Fitting a minibinder to a phage protein of the HK97 gp10 family

The surface covered by this binder combined an exposed strand edge with a stretch of largely hydrophobic helices. It belonged to the target, a phage protein of the HK97 gp10 family. The 73-residue minibinder laid its single strand along that edge and set its three helices on either side. All structures and outcomes here were computed, and none was measured at the bench.

Target sequence: MSVNGFDEVEKALQEVSELDTRQAVGEAIQFVRSAAVENCHADTGELRQSIFAETAEEENTVTGICWTDKAYAPYIEFGTGPKGQEKHAGISPEVTPVYTQQPWWIHESQIDRRVAEKYRWPYIDTPDGRFYRCSGNPAYPFLYPAMKDNEEQILKMLGGSLASDLEDI

Starting binder: NKEIKKILKEALNKAIERLLKENGFKTSSGDDIDKILKKMKKKNVFSISFALSHRELAELLREEVDKAIAKQQ

Modelled complex:
Amino acid sequence: MSVNGFDEVEKALQEVSELDTRQAVGEAIQFVRSAAVENCHADTGELRQSIFAETAEEENTVTGICWTDKAYAPYIEFGTGPKGQEKHAGISPEVTPVYTQQPWWIHESQIDRRVAEKYRWPYIDTPDGRFYRCSGNPAYPFLYPAMKDNEEQILKMLGGSLASDLEDI
Amino acid sequence: NKEIKKILKEALNKAIERLLKENGFKTSSGDDIDKILKKMKKKNVFSISFALSHRELAELLREEVDKAIAKQQ
């Protein structure tokens, strides 16, 4: 590397603050949103429509955020009850859910019989009517895998966008 | 000139990779995410995020450039 090459590198390093990180992060988090939408179960159209991507800037940092405001979303992601405890592969290692260990009982008047039959819920018949036994649901991760499974693509998108900006400088 | 740009592009990609590995991904509310969500007036959201700091990126980029120059000697 020549002395003039060191000067060119130093100038480029000083211009890093001019890179359009907001645009690069925005493109990457929109990709994450699309992946999260694709990860959702086919029957969850309402959830898919509630997944958004945004960027936020604070001082010297740009943050990409993919989010949903559906209250039931964490129960889908992590699972519930004994079934969630039994099957929760693929959830974030940063989260340690606490699952209800025992099934619970739902009187037949509280549920659509077709739902109980579709999912083959066990039941008992009593003088007060039929009670269905509910064991929760296994995890169905959609949000964490959208980022975890696409780390290489996110890196490629960020690198490509910022490298293009670097050539313009 | 073209050799210098090649070095810078390779170093940039390595710097971004290191930055993402060091900071990781955040599921649910984190420290700085809570501030952002509060400004958006959103509560009880389920989220995942990542962040890029210009200062960290510049520091890592300089390190990767220095490594590339040292290997040519």
């Amino acid at each position: 590397m020549s002395v003039n090459g060191f000067d060119e590198v130093e100038k480029a390093l000083q211009e890093v603050s001019e890179l359009d990180t907001r645009q690069a992060v925005g493109e990457a988090i929109q990709f994450v949103r699309s992946a999260a939408v694709e990860n959702c179960h086919a029957d969850t159209g309402e959830l898919r429509q509630s997944i958004f991507a945004e960027t936020a800037e604070e001082e010297n940092t740009v943050t990409g955020i993919c989010w949903t405001d559906k209250a039931y979303a964490p129960y889908i992601e992590f699972g519930t009850g004994p079934k969630g405890q039994e099957k929760h592969a693929g959830i974030s290692p940063e989260v340690t859910p606490v699952y209800t260990q025992q099934p619970w009982w739902i009187h037949e008047s509280q549920i659509d019989r077709r739902v109980a039959e579709k999912y083959r819920w066990p039941y008992i018949d009593t003088p007060d009517g039929r009670f269905y036994r509910c064991s929760g649901n296994p995890a169905y991760p959609f949000l964490y895998p959208a980022m975890k499974d696409n780390e290489e693509q996110i890196l490629k998108m960020l690198g490509g966008s910022l490298a293009s900006d670097l050539e313009d400088i | 000139n073209k050799e210098i740009k090649k070095i810078l592009k390779e170093a940039l990609n390595k710097a971004i990779e290191r930055l993402l590995k060091e900071n990781g991904f955040k599921t649910s509310s984190g420290d700085d995410i809570d501030k952002i969500l509060k400004k958006m007036k959103k509560k009880n959201v389920f989220s995942i995020s990542f962040a890029l700091s210009h200062r960290e990126l510049a520091e890592l980029l300089r390190e990767e450039v220095d490594k590339a120059i040292a290997k040519q000697q």

Each step made changes to the template, meaning the best binder so far.

The first step was I16V/I69L. In the binder's first helix, I16 touched target L155, L158 and L162, while I69 in its third helix met target M1. Predicted binding was essentially unchanged, so the template stayed. V16 kept only L158, and L69 still reached M1, suggesting some tolerance for a smaller side chain at position 16.

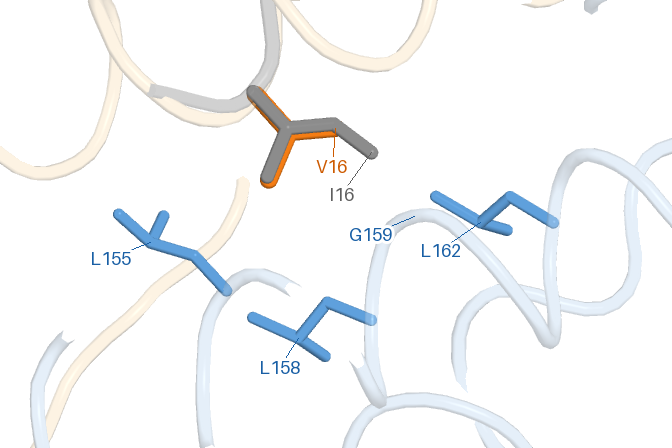
I16V is shown with the old side chain in gray, the new one in orange, and target L155, L158, G159 and L162 in blue. Dashes in these pictures mark polar contacts in a single prediction; the text counts only contacts that most of the models share.

F25Y/I33V altered a loop residue resting on target M147 and E151 and a second-helix residue against target I65. This made little difference to predicted binding and was not kept. Y25 held the same partners, while V33 lost steady contact, apparently at little cost.

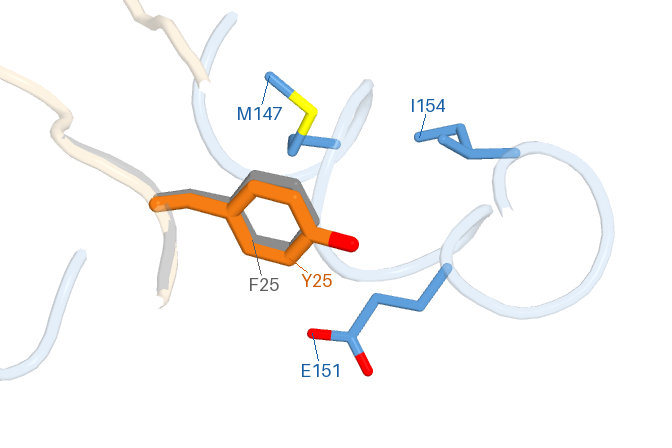
F25Y is shown beside target M147, E151 and I154.

I48M/L52I fell in the binder's strand, where the I48 side chain lay against target L143, Y144 and M147, and L52 against target V25 and L158. The pair was predicted to improve binding and became the template. Both residues kept those neighbors and their backbone hydrogen bonds, and I52 added target T21. The reshaped hydrophobic side chains may have fitted more snugly, though neither was tested alone.

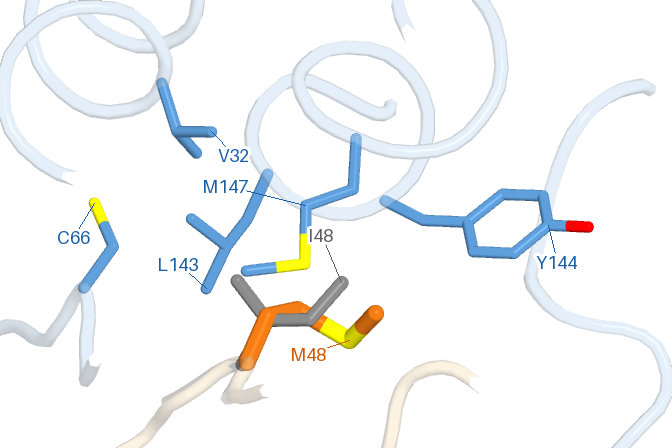
I48M is shown among target V32, C66, L143, Y144 and M147.

Next came M40Q/L61Y. Second-helix M40 had leaned on target E54 and W67, and third-helix L61 on target L13. Predicted binding held level, and the template remained. Q40 only grazed the old partners, whereas Y61 spread across target A12, L13 and V16, so a loss and a gain may have canceled.

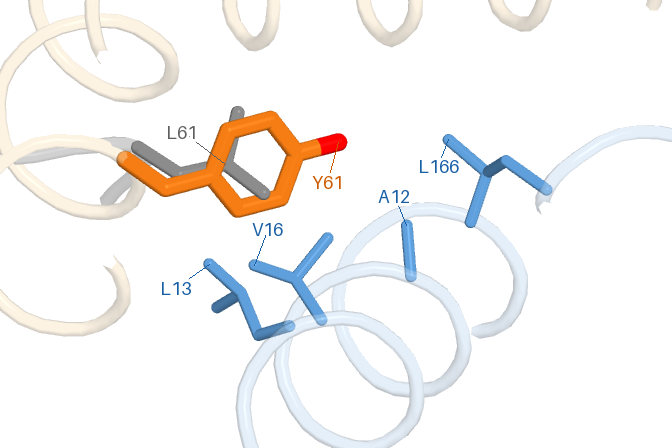
L61Y is shown near target A12, L13, V16 and L166.

In I16V/K42E/A58Y/L61Q, the outgoing residues touched target L158 and L162 (from I16), W67 (from loop residue K42), V16 (from third-helix A58) and L13 (from L61). The combination was predicted to impair binding and was dropped. E42 lost W67, Y58 shifted to L13, and Q61 touched target L13 and V16. Since I16V had been tolerated earlier, the other changes were likelier causes.

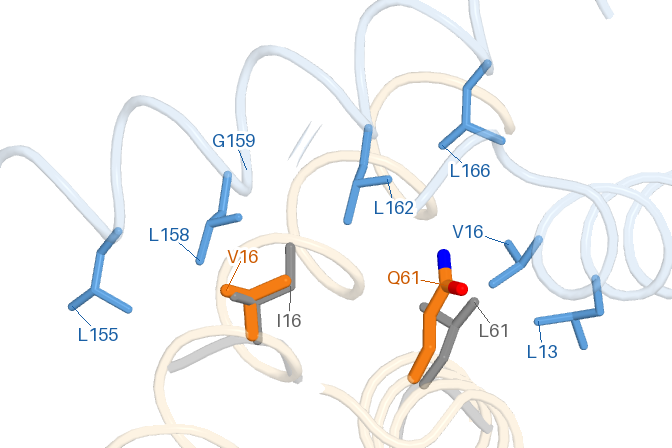
I16V and L61Q are shown with target residues including L13, V16, L158 and L162.

E17R/I52K replaced a first-helix glutamate beside target L155 and the strand isoleucine against target T21, V25 and L158. It was predicted to impair binding severely. The binder could no longer be placed reliably, leaving no contacts to interpret. Burying lysine's charge in a mostly hydrophobic site was a plausible cause, although E17R could have contributed.

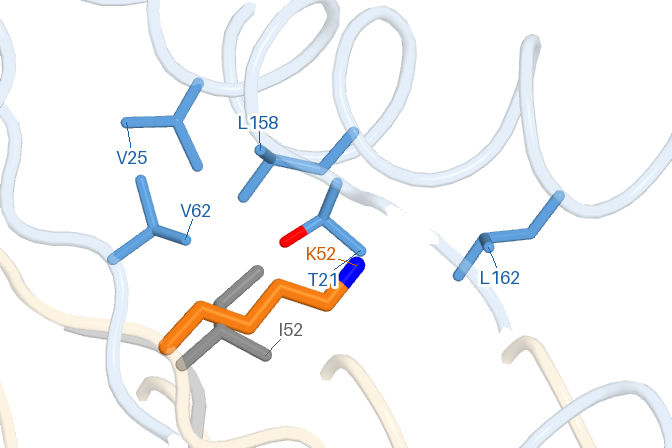
I52K is shown with target T21, V25, V62, L158 and L162.

L20Q/F25E/A51R/I69V followed. First-helix L20 had touched target L155, F25 target M147, E151 and I154, strand residue A51 target T63, and I69 target M1. Together the changes were predicted to impair binding. Q20, R51 and V69 kept their partners, and R51 added target T61, but E25 made no lasting contact. Trading an aromatic ring for a negative charge near target E151 probably hurt, as tyrosine had been tolerated there.

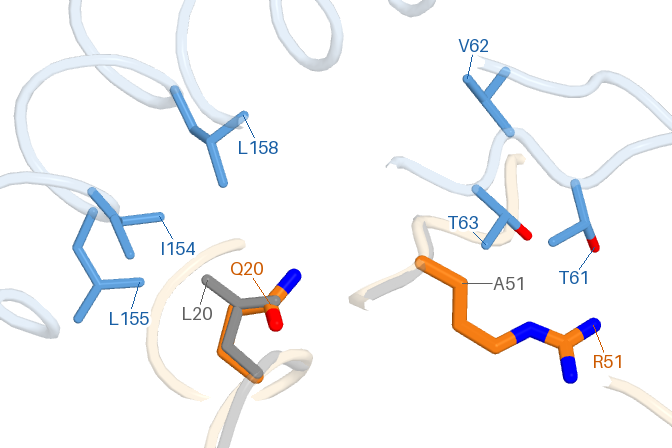
A51R and L20Q are shown with target T61, V62, T63, I154, L155 and L158.

L8M/N13T lay in the first helix, where L8 met target V9 and A12, and N13 skimmed target G159 and G160. Binding was predicted to stay about the same, so neither was kept. M8 exchanged A12 for target L166, perhaps an even trade, and T13 only brushed target L155.

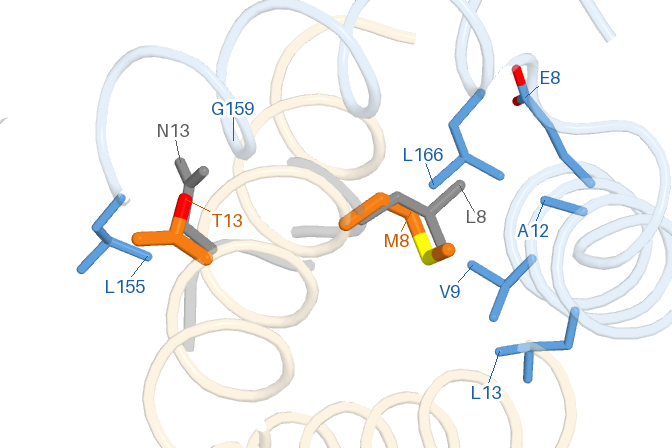
L8M and N13T are shown with target residues including V9, A12, L155 and L166.

I36A/H54S shortened two side chains. Second-helix I36 covered target A56, T63 and I65, while third-helix H54 touched target S17, T21 and N60. No real shift in binding was predicted, and the template stood. A36 lost A56, and S54 replaced a hydrogen bond to T21 with bonds to the backbone of S17 and N60, which may have compensated.

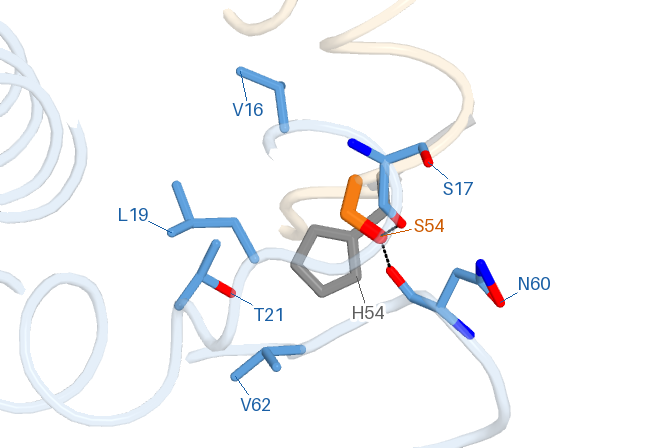
H54S is shown among target V16, S17, L19, T21, N60 and V62.

Before N1F/L12Y/K42R/I69V, terminal N1 grazed target E8, first-helix L12 sat on target L162, A163 and L166, and K42 and I69 met target W67 and M1, respectively. This step was predicted to impair binding. F1 remained marginal, R42 held W67 and V69 added target F6. Y12 now touched target S17 and L162, and binder I52 lost target V25 and L158, hinting that the bulkier tyrosine disturbed nearby packing.

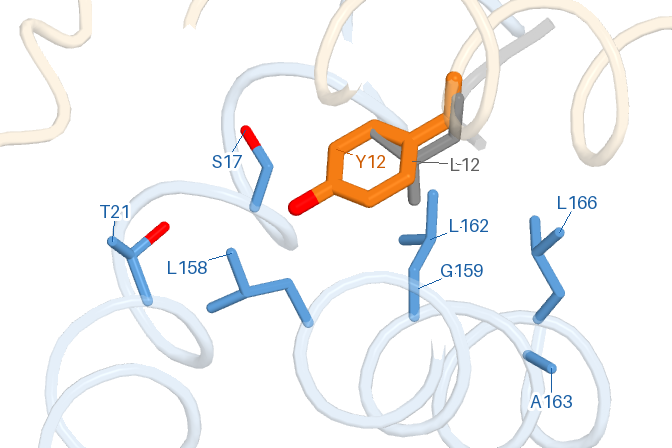
L12Y is shown with target residues including S17, L162, A163 and L166.

L8I/K42D revisited the leucine against target V9 and A12 and the lysine on target W67. These changes were predicted to impair binding. I8 made only glancing contact with target L166, and D42 had no stable partner. Isoleucine's early branch may have fitted poorly where flexible methionine managed, and aspartate lacked the long chain that lets lysine lie along tryptophan.

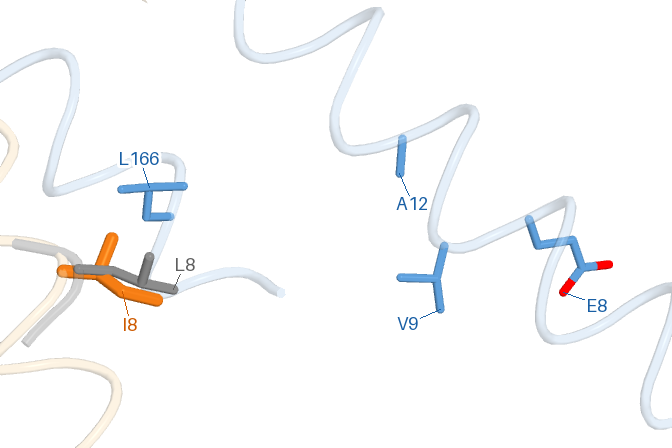
L8I is shown beside target E8, V9, A12 and L166.

L20K/K26G/K39F/V45M involved L20 on target L155, loop residue K26 just reaching target E94, second-helix K39 in a salt bridge with target E58, and V45, just before the strand, on target W67 and D69. The set was predicted to impair binding greatly. K20 formed a salt bridge with target E151, but F39 lost E58, and G26 and M45 scarcely met the target. Looser packing at the strand's entrance, the lost E58 bridge or a floppier loop could each have mattered.

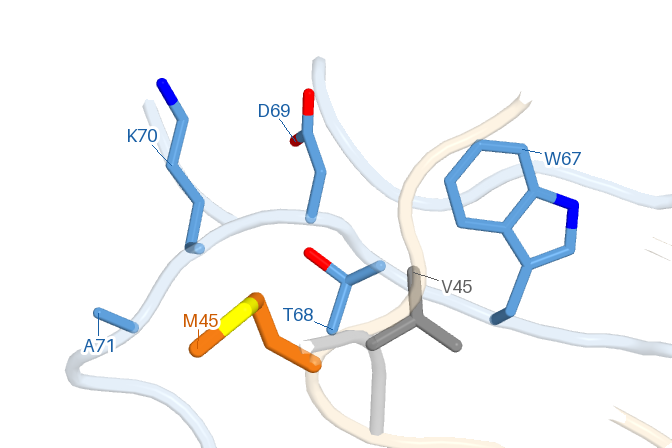
V45M is shown next to target W67, T68, D69, K70 and A71.

In K26F/S49A/H54K/Q72L, K26 and third-helix Q72 had hardly engaged the target, strand residue S49 lay on target I65, and H54 touched target S17, T21 and N60. Predicted to improve binding, this design became the template. F26 settled against target Y144, M147, K148 and E151, and K54 formed a salt bridge with target E57. Binder K21 also paired with target E152, while A49 kept I65 and L72 had no steady contact. The aromatic packing and charge pairs probably helped, though their shares could not be separated.

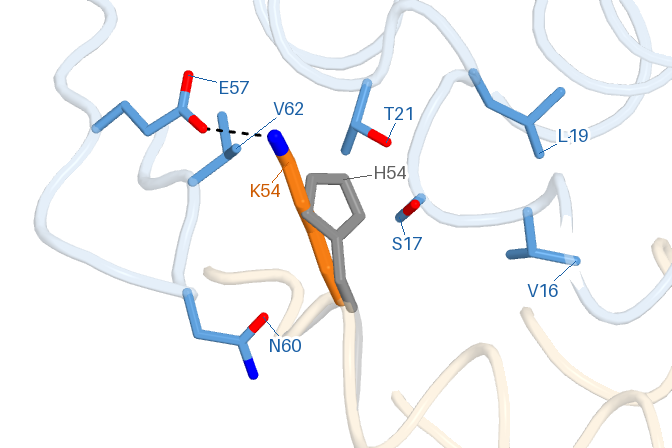
H54K is shown with target residues including S17, T21, E57 and N60.

K39R/F50Y changed the lysine paired with target E58 and the strand phenylalanine enclosed by target V25, A28, I29, M147, I154 and L158. The pair was predicted to impair binding sharply. R39 preserved the salt bridge. Y50 hydrogen-bonded to the backbone of V25 and I29 but lost A28 and L158, suggesting that this hydrophobic pocket accommodated a hydroxyl poorly.

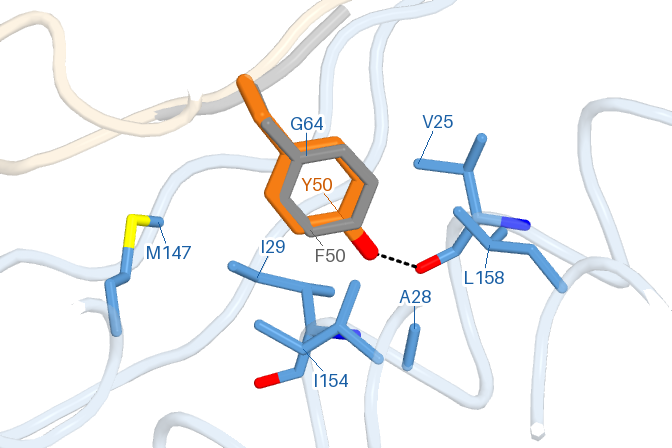
F50Y is shown among target V25, A28, I29, G64, M147, I154 and L158.

F26N/I36A replaced the ring on target Y144, M147, K148 and E151 and the isoleucine on target A56, T63 and I65. It was predicted to impair binding. N26 retained only Y144, and A36 only T63. Because I36A had been tolerated alongside H54S, losing the ring was the likelier cause.

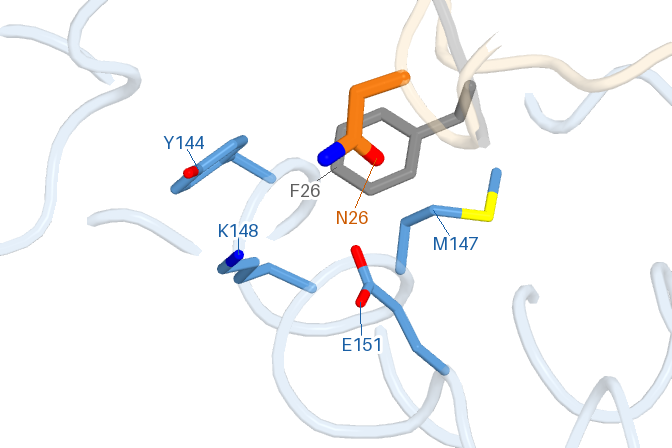
F26N is shown beside target Y144, M147, K148 and E151.

The best design overall carried K26F/I48M/S49A/L52I/H54K/Q72L. It had a confidently modelled interface and was predicted to bind far better than the start.

Final binder: NKEIKKILKEALNKAIERLLKENGFFTSSGDDIDKILKKMKKKNVFSMAFAISKRELAELLREEVDKAIAKLQ

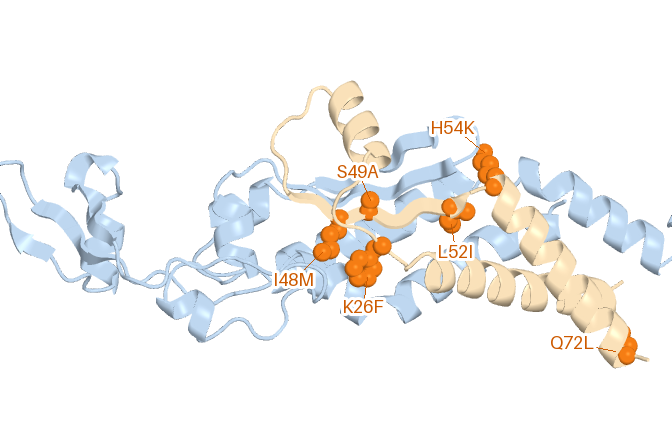
The final complex is shown with the target in pale blue, the binder in pale orange, and side chains that differ from the start as orange spheres.

For this target, the predictions favored a binder strand paired with the backbone from target V62 to T68, with hydrophobic side chains at alternating positions: F46 (never varied), M48, F50 and I52. Around it, they favored aromatic rings at binder positions 25 and 26, leucines at 8, 12 and 20 near the target's helices, V45 and K42 against target W67, and lysines facing target E57, E58 and E152. The warnings all came from combined changes, but the predictions argued against a charge at binder position 52, tyrosine at 50 or 12, acidic residues at 25 or 42, and a small residue in place of the ring at 26.